Antibody Fv variants against the ferric uptake regulation protein

This site on the ferric uptake regulation protein of Pseudomonadota poses a problem of mixed chemistry. Its helices and loops present alanines, leucines and other nonpolar residues alongside charged and hydrogen-bonding groups. A binder has to cover the nonpolar surface without burying polar atoms that are left with no partner.

Target sequence: MPAMPALAALHDNAIRLIRDRDAIATAARVQVLRLLLATHATVSHQSLTQAALDEGQPLDKVTLYRVLDWLVAQGLAHSVTGQDRVRRFGIADVHHGHAHFECDACGQLFCLPERASLPMPAAPDGFEARRVDITIHGRCAACARTARSNVLT

Starting Fv: VH: QVQLVQSGAEVKKPGASVKVSCKASGYTFTNYYMHWVRQAPGQGLEWMGYINAKYGDTSYHQNFKDRVTMTRDTSISTAYMELSRLRSDDTAVYYCARALEPRPSTFAFGIWGQGTTVTVSS VL: DIVMSQSPSSLSASVGDRVTITCKSSQSLYYSFTNKNDLAWYQQKPGKSPKLLIYWASTLQSGVPDRFSGSGSGTDFTLTISSLQPEDFATYYCQQDLDSWTFGQGTKLEIK

Predicted complex (target, then binder):
């Protein structure tokens, strides 16, 4: 079994995040949260099922959805449904970075790391804003590169 | 804006200890791991370990595990690396480095301190 | 630890040349869940800290000129400078970040 100290760091972080919610860090909760921590992209349950299988620790569909729903309820994950009607899950950053890029060609939803570069309108006087969600639609870099190649060939 | 500023150069005798500081600014210190990397004169880069700035958990490379201690003070956004029982071959430039992203989908080092020269001589 | 081997250990080239530096890892750096290769390239000038050029084998870091590019997968990786400039005199390091953090021994690029 290869040693993966980067994955060990994710494992320990996942345990800490779960225990900060005064919850039990079950193997399934730790595994799913660790996988979400490993990527800034949103992922489907099929991708998570395949990743668990590839690691030799498979998760059945019922357990996976129960863990994902629990993680969302705890504010550790978020879900988004793309135009293809596939529900995807990503790590929830509590710093109000709810910006995504949806690729119209491949359907992938990317978490944007930060909103500092986007202008944000202020709420009207006397209103209390709780959060802002932003989705940019277009083509991701890979699909844009493929489209340019197809035109030239 | 994002900056890591390290403490100044140190000259030490064999057997002593050195503690290098790394003060972070321009970002939320507790959202990132802090790494330490050293470089002996004329040689390549050697990873020493990391600290999770939020929780204080550490991981050390086997070559340093019995001599290195990494700590942080979140109130002043500062990480520390202490190396004990210094030898002449510990003479190097010591860098702190931050990962590119706050939740690692990559562990590449996007931000580096300026380096701290530690000279160990009789 | 995953061993990283660079070649050549040094080279000389002229302004405008296309320069290629290779890096080989003792194990595959591909992580199937992310579909990425956990390999980075750094530039270091004398007396300065390393500067990240490329991560995930081929993703260019913000602010890095597009004459730099990375390619490869698995165990074999290449850094290319398409048109060498005088400011590109430096030592270049590859680094894996899949299993711990290990660096290649470096490639010193000298400009004629």
């Amino acid at each position: 079994m290869p040693a993966m100290p980067a994955l060990a760091a994710l494992h320990d972080n996942a345990i800490r995040l779960i225990r900060d919610r005064d919850a039990i860090a079950t193997a399934a909760r730790v595994q799913v949260l660790r996988l979400l921590l490993a990527t800034h992209a949103t992922v489907s349950h099929q991708s998570l099922t395949q990743a668990a299988l590839d690691e030799g620790q498979p998760l059945d569909k019922v357990t996976l959805y129960r863990v994902l729903d629990w993680l969302v309820a705890q504010g550790l994950a978020h879900s988004v449904t793309g135009q293809d009607r596939v529900r995807r899950f990503g790590i929830a950053d509590v710093h109000h970075g709810h910006a995504h890029f949806e690729c119209d060609a491949c359907g992938q939803l990317f978490c944007l790391p930060e909103r500092a570069s986007l202008p944000m309108p202020a709420a009207p006087d006397g209103f209390e804003a709780r959060r802002v969600d932003i989705t940019i639609h277009g083509r991701c870099a890979a699909c844009a590169r493929t489209a340019r190649s197809n035109v030239l060939t | 804006q994002v900056q890591l500023v390290q403490s100044g150069a140190e000259v030490k005798k064999p057997g002593a200890s050195v503690k290098v500081s790394c003060k972070a600014s321009g970002y939320t210190f507790t959202n990132y791991y802090m790494h330490w990397v050293r470089q002996a004169p004329g040689q390549g880069l050697e990873w020493m370990g990391y600290i999770n700035a939020k929780y204080g958990d550490t991981s050390y490379h086997q070559n340093f595990k019995d001599r290195v201690t990494m700590t942080r003070d979140t109130s002043i956004s500062t990480a520390y690396m202490e190396l004990s029982r210094l030898r002449s071959d510990d003479t190097a430039v010591y860098y702190c480095a931050r990962a590119l992203e706050p939740r690692p989908s990559t562990f590449a080092f996007g931000i580096w301190g300026q380096g701290t020269t530690v000279t160990v001589s009789s | 630890d995953i061993v990283m081997s660079q070649s050549p250990s040094s080279l000389s080239a002229s302004v405008g040349d296309r320069v290629t530096i290779t890096c080989k890892s003792s194990q595959s750096l591909y992580y199937s869940f992310t579909n990425k290769n956990d390999l980075a390239w750094y530039q270091q000038k004398p007396g300065k800290s390393p500067k990240l050029l490329i991560y995930w084998a081929s993703t260019l870091q913000s602010g890095v000129p597009d004459r730099f590019s990375g390619s490869g997968s698995g165990t074999d990786f290449t850094l290319t400078i398409s048109s060498l400039q005088p400011e590109d005199f430096a030592t270049y390091y590859c680094q894996q970040d899949l299993d711990s953090w290990t660096f290649g021994q470096g490639t010193k690029l000298e400009i004629k």

Binder residues carry the label VH or VL, and numbering runs sequentially along each chain, with no antibody numbering scheme. All structures here are computed, so every effect on binding is a prediction and not a measurement. Each variant is built on, and compared with, the best design so far, called the working design.

In the starting model, CDR-L3 lies against the target's N-terminal M4, P5 and A6. CDR-L1 reaches the target surface between L35 and A51, CDR-H3 touches target A6, L10, L37, T39 and H40, and CDR-H2 meets the target's charged R16 and D20.

Variant 1. VL D97T is predicted to be helpful. This CDR-L3 position only grazes target A6, whether it holds aspartate or threonine, so the contacts do not explain the gain. One possibility is that a neutral side chain is easier to accommodate than a carboxylate at the base of the loop. The substitution enters the working design.

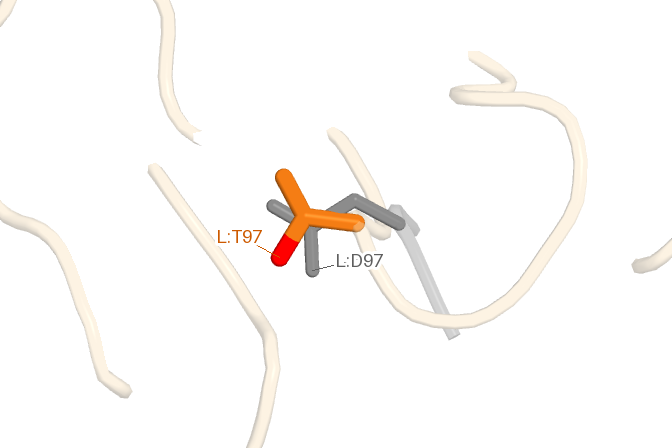
VL D97T is shown with the old side chain in gray and the new one in orange; target residues, blue in the close-ups, are too distant to appear here. Throughout, dashed lines are the polar contacts of just the one model drawn; the text counts only contacts that most of the models share.

Variant 2. VL F33L + VL L98F is strongly disfavored by the calculation. In the working design, VL F33 of CDR-L1 rests on a mostly nonpolar patch made of target L35, T39, V43, L48 and A51, and VL L98 of CDR-L3 touches target M4. The variant cannot be placed reliably on the target, so its contacts are unknown. Leucine may cover the patch less well, or phenylalanine may crowd the target's N-terminus, and the pair does not separate these explanations.

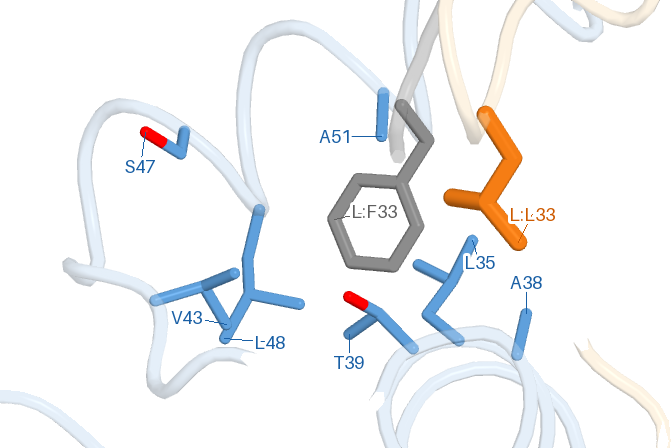
VL F33L is shown with target L35, A38, T39, V43, S47, L48 and A51.

Variant 3. With VH N31D + VL F33L, predicted affinity is much lower. Before the change, VH N31 of CDR-H1 lies against target V94, where aspartate would put a charge beside a nonpolar side chain. The ring at VL 33 is again removed from its patch, and again no dependable binding arrangement emerges. Suspicion falls on the substitution shared with variant 2, although either change could contribute.

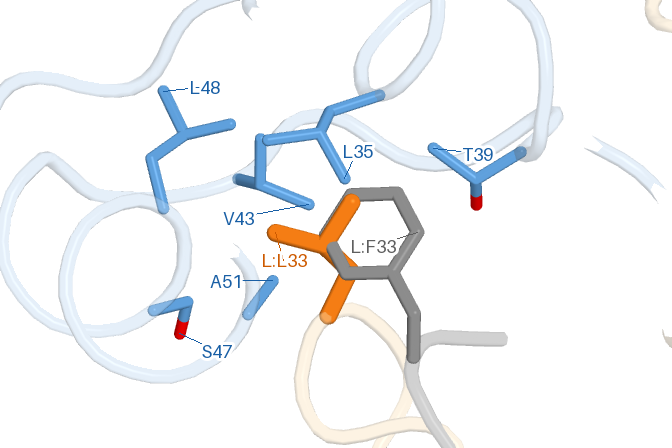
VL F33L appears among target L35, T39, V43, S47, L48 and A51.

Variant 4. VL D99V + VL S100Q is predicted to be very harmful. These CDR-L3 neighbors face the target's N-terminal loop, with VL D99 against target M4 and P5 and VL S100 just brushing P5. The modeled complex is too uncertain to show what the new side chains do. A beta-branched valine next to a longer glutamine might distort CDR-L3, but that is conjecture. Neither is kept.

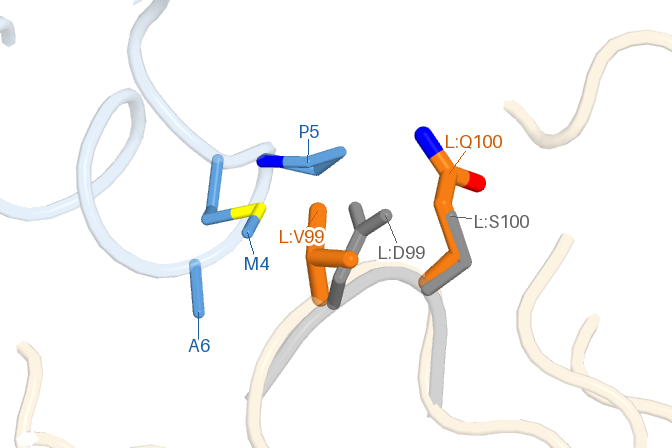
VL D99V + VL S100Q is overlaid on the working design's pose, beside target M4, P5 and A6.

Variant 5. The calculation favors VL D38Y + VL D99Y. VL D38 of CDR-L1 has no consistent contact with the target, whereas tyrosine there just reaches target A38. At VL 99, tyrosine keeps the aspartate's contacts with target M4 and P5. An aromatic ring plausibly suits methionine and proline better than a carboxylate, which is costly to strip of water. Both substitutions remove a negative charge, and the gain cannot be assigned to either alone. Both join the working design.

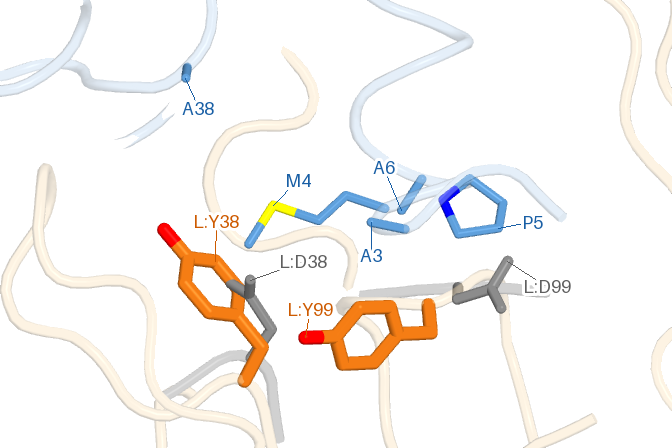
VL D38Y + VL D99Y is shown with target A3, M4, P5, A6 and A38.

Variant 6. VH Y55W + VH D57W gives a far lower predicted affinity. In CDR-H2, VH Y55 lies against target R16 and D20 and hydrogen-bonds to D20, while VH D57 forms a salt bridge with R16. Both tryptophans touch target N13 and R16, and VH W57 also reaches D12, but the hydrogen bond and salt bridge are gone. Elsewhere, VL W56 loses target H40 and VH R103 gains a hydrogen bond to the backbone of target T39. Added bulk appears to be a poor replacement for polar partners on this charged helix, and the pair is dropped.

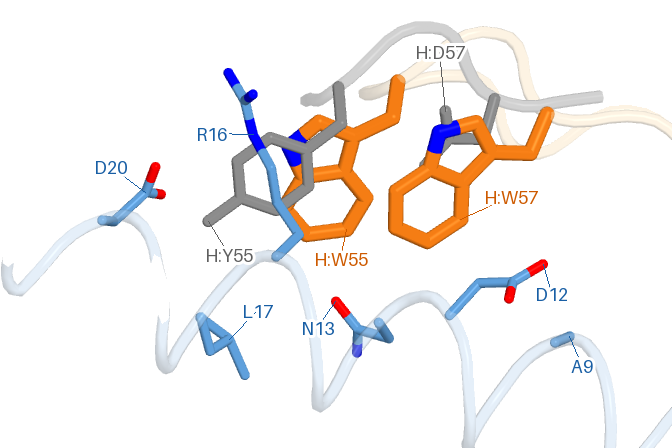
VH Y55W + VH D57W is shown with target A9, D12, N13, R16, L17 and D20.

Variant 7. VL S58W + VL S100V is predicted to be harmless, with no clear benefit. VL S58 of CDR-L2 makes no lasting contact, while tryptophan reaches target A141, A142 and R145. Valine at VL 100 sits against target P5, as serine now does in the working design. VH R103 gains a hydrogen bond to the backbone of target T39, and VL Y31 loses target L7. These changes may offset one another or may each matter little. The working design stays as it is.

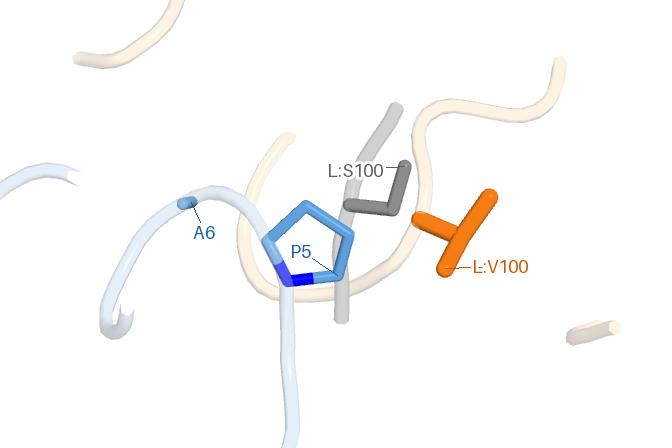
VL S100V is shown next to target P5 and A6.

Variant 8. VL S100M leaves predicted affinity about the same. Methionine touches target P5 just as serine does, and its extra length finds no new partner. Together with variant 7, this suggests that the position accepts a larger nonpolar side chain without profiting from it. Serine is retained.

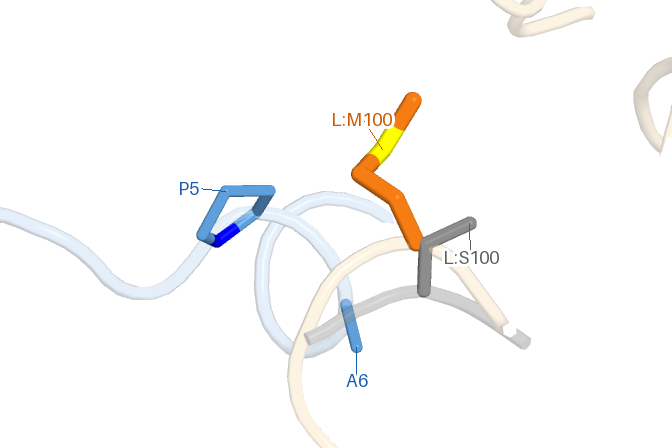
VL S100M is shown next to target P5 and A6.

Variant 9. VH N31H + VL F33L is heavily disfavored by the calculation. At VH 31, neither histidine nor the working design's asparagine holds a steady contact. Leucine at VL 33 keeps target L35, V43 and A51 and picks up S47, but it loses T39 and L48. VL Y31 gains a hydrogen bond to target E55 and VH R103 a contact with target L37, while VH D57 comes close to the like charge of target D12. Poorer coverage of the nonpolar patch is a likely cause, perhaps compounded by that repulsion.

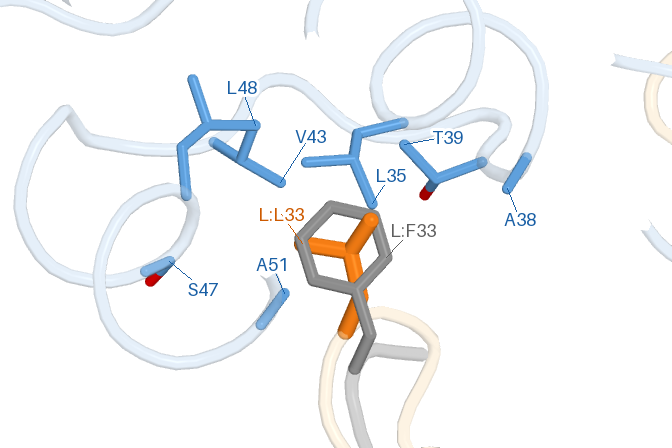
VL F33L is drawn with target L35, A38, T39, V43, S47, L48 and A51.

Variant 10. For VH T28H + VL Y31A, predicted affinity is sharply lower. VH T28 of CDR-H1 has no regular partner on the target, but VL Y31 of CDR-L1 lies against target M4 and L7. No trustworthy placement is found for the variant. Cutting tyrosine back to a methyl group would remove cover from those nonpolar residues, which makes it the more plausible cause, though it is not tested alone.

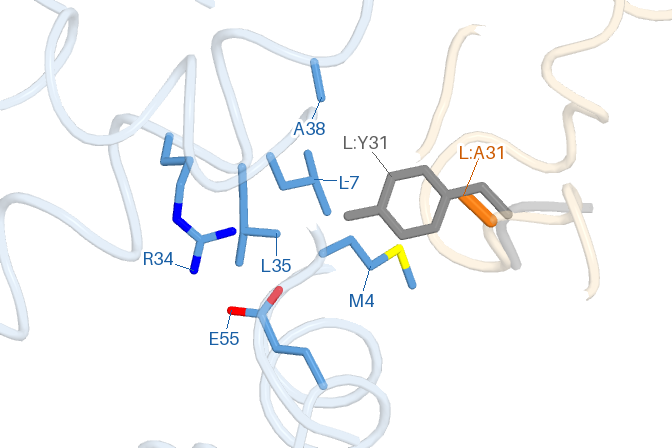
VL Y31A is shown with target M4, L7, R34, L35, A38 and E55.

Variant 11. VH N31V + VL F33L is predicted to be strongly harmful. Valine at VH 31, like asparagine, makes no consistent contact. Leucine at VL 33 again gives up target T39 and L48 for S47, and VH D57 again approaches target D12. VH Y55 loses its packing against target D20, and VL W56 loses target H40. New hydrogen bonds, from VH R103 to target H40 and from VL Y31 to target E55, evidently do not compensate.

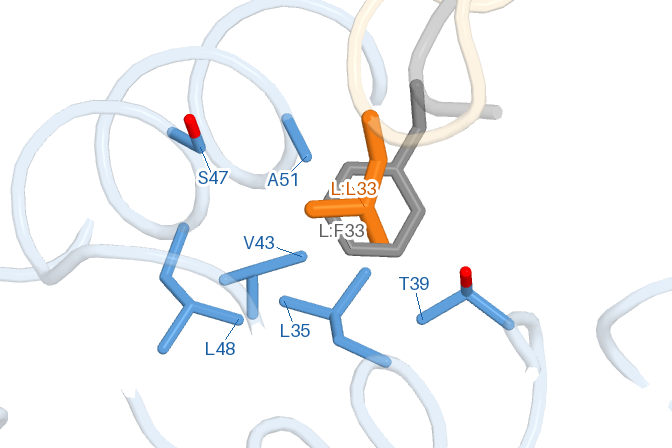
VL F33L is shown against target L35, T39, V43, S47, L48 and A51.

Variant 12. The calculation strongly disfavors VH T106Q + VL F33V. VH T106 of CDR-H3 only skims target H40, whereas VL F33 spans the nonpolar patch. The variant's position on the target is too uncertain for contacts to be read. Valine is shorter than leucine and would presumably leave still more of the patch uncovered, although an effect of the glutamine cannot be excluded.

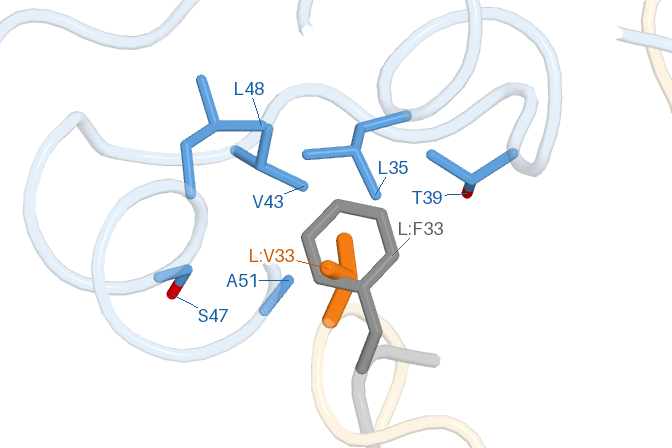
VL F33V is shown with target L35, T39, V43, S47, L48 and A51.

Variant 13. VL Y99F is predicted to be neutral. Phenylalanine keeps the tyrosine's contacts with target M4 and P5, and VH R103 gains a hydrogen bond to the backbone of target T39. Since the substitution removes only the hydroxyl, that group appears dispensable, and whatever this side chain contributes probably comes from its ring. The working design keeps tyrosine.

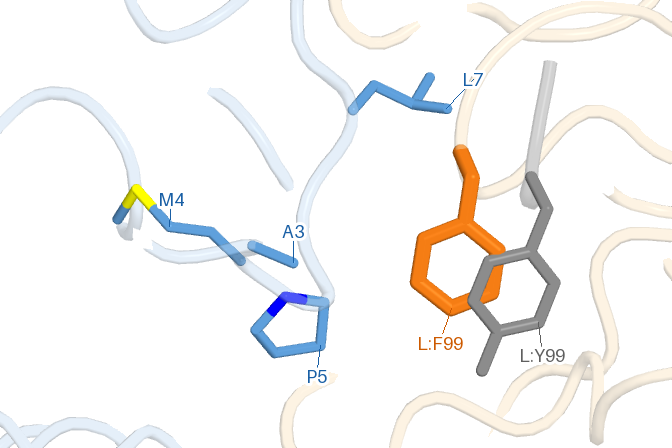
VL Y99F is shown with target A3, M4, P5 and L7.

Variant 14. With VL T34S + VL W101A, predicted affinity is higher. Serine in CDR-L1 preserves the threonine's contact with target T39, while alanine in CDR-L3 gives up the tryptophan's contact with target A6. Contacts in VH also shift. VH Y33 loses its packing and backbone hydrogen bond at target A9, and VH Y50 takes over that bond. VH R103 leaves target I91 and hydrogen-bonds to the backbone of target L36 and L37. Removing the bulky tryptophan may let the Fv settle differently, but neither substitution is isolated. Both are carried forward.

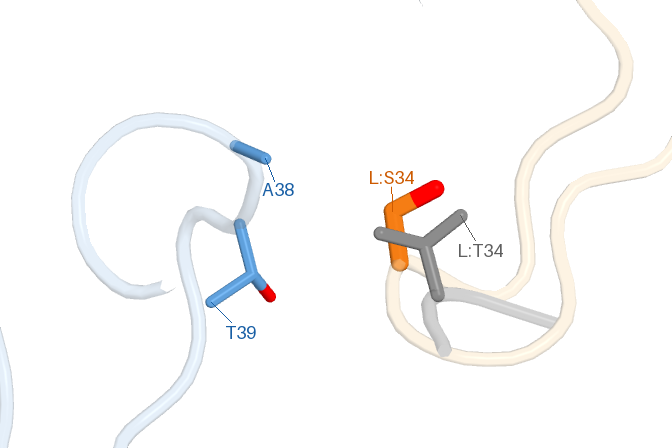
VL T34S is shown beside target A38 and T39.

Variant 15. VH K54N + VL F33L has a much lower predicted affinity. VH K54 of CDR-H2 makes glancing contact with target D20, which asparagine does not maintain, and the lost positive charge may matter there. Leucine at VL 33 once more loses target T39 and L48. VH R103 loses its bonds to the backbone of target L36 and L37, and VH Y55 its packing against target D20. Added contacts of VL Y31 with target L7 and VL Y99 with target P5 do not appear to offset these losses.

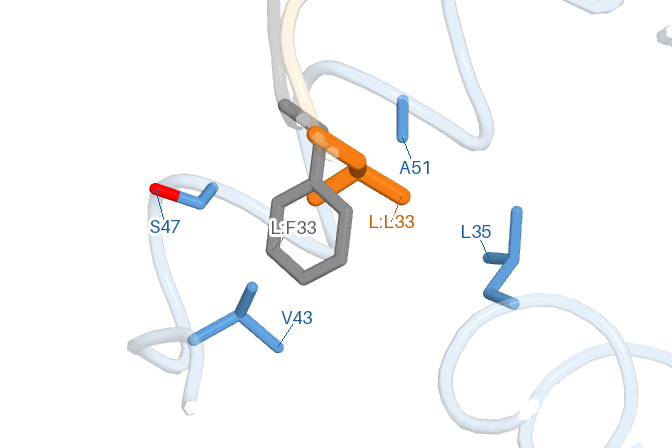
VL F33L is shown with target L35, V43, S47 and A51, with the working design overlaid on the variant's pose.

Variant 16. VH Y33R + VL F33Y is predicted to be severely harmful. In the working design, VH Y33 of CDR-H1 lightly touches target A9 and N13, and VL F33 covers the nonpolar patch along with target S47. The variant yields no reliable complex. Tyrosine keeps the ring but may force a hydroxyl against nonpolar side chains, while arginine brings a charge toward target A9. Either could account for the result.

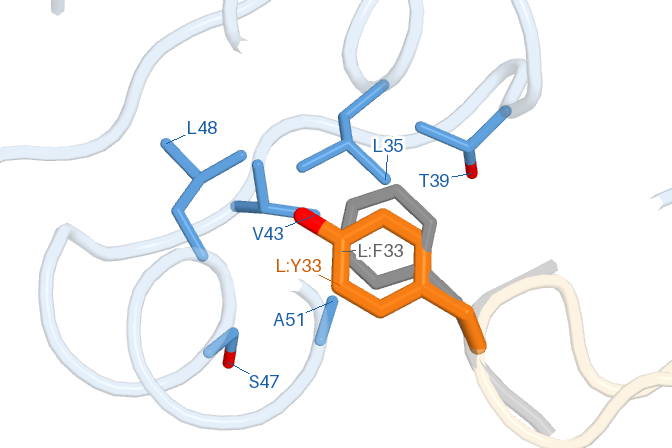
VL F33Y is overlaid on the working design's pose, with target L35, T39, V43, S47, L48 and A51.

The best design overall is variant 14, which carries VL T34S + VL D38Y + VL D97T + VL D99Y + VL W101A. Its predicted affinity is far higher than that of the start, and its interface is modeled with confidence.

Final Fv: VH: QVQLVQSGAEVKKPGASVKVSCKASGYTFTNYYMHWVRQAPGQGLEWMGYINAKYGDTSYHQNFKDRVTMTRDTSISTAYMELSRLRSDDTAVYYCARALEPRPSTFAFGIWGQGTTVTVSS VL: DIVMSQSPSSLSASVGDRVTITCKSSQSLYYSFSNKNYLAWYQQKPGKSPKLLIYWASTLQSGVPDRFSGSGSGTDFTLTISSLQPEDFATYYCQQTLYSATFGQGTKLEIK

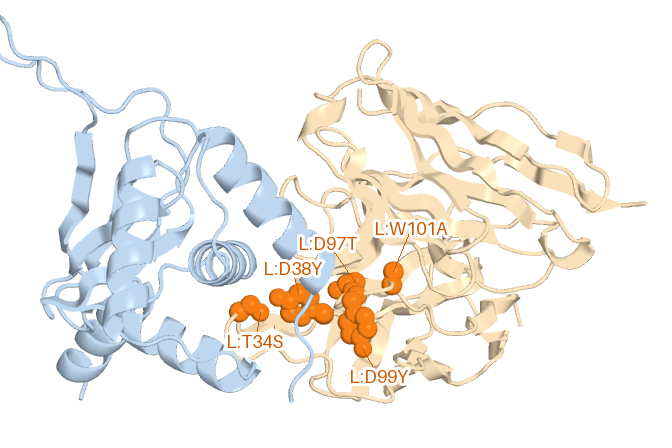
The final complex shows the target in pale blue, the binder in pale orange and the side chains that differ from the start as orange spheres.

Against this target, the predictions favor phenylalanine at VL 33, spanning target L35, T39, V43, S47, L48 and A51. Every variant with leucine, valine or tyrosine there is strongly disfavored, though each also carries another substitution. At the target's N-terminal M4 and P5, the predictions favor uncharged cover, with tyrosine at VL 31 and VL 38, leucine at VL 98, and tyrosine or phenylalanine nearby at VL 99. Threonine is preferred to aspartate at VL 97, and alanine at VL 101 is favored in combination with serine at VL 34.

The polar parts of the site are predicted to want matched partners: VH Y55 for target D20 and VH D57 for target R16. In the final model, VH Y50 and VH R103 also hydrogen-bond to the target backbone, VH E101 and VL W56 engage target H40, and VH P104 and VH F107 cover the surface around target A9. The predictions argue against trimming the CDR-L1 rings or trading the CDR-H2 polar pair for bulk, and they show no benefit from enlarging VL 58 or VL 100.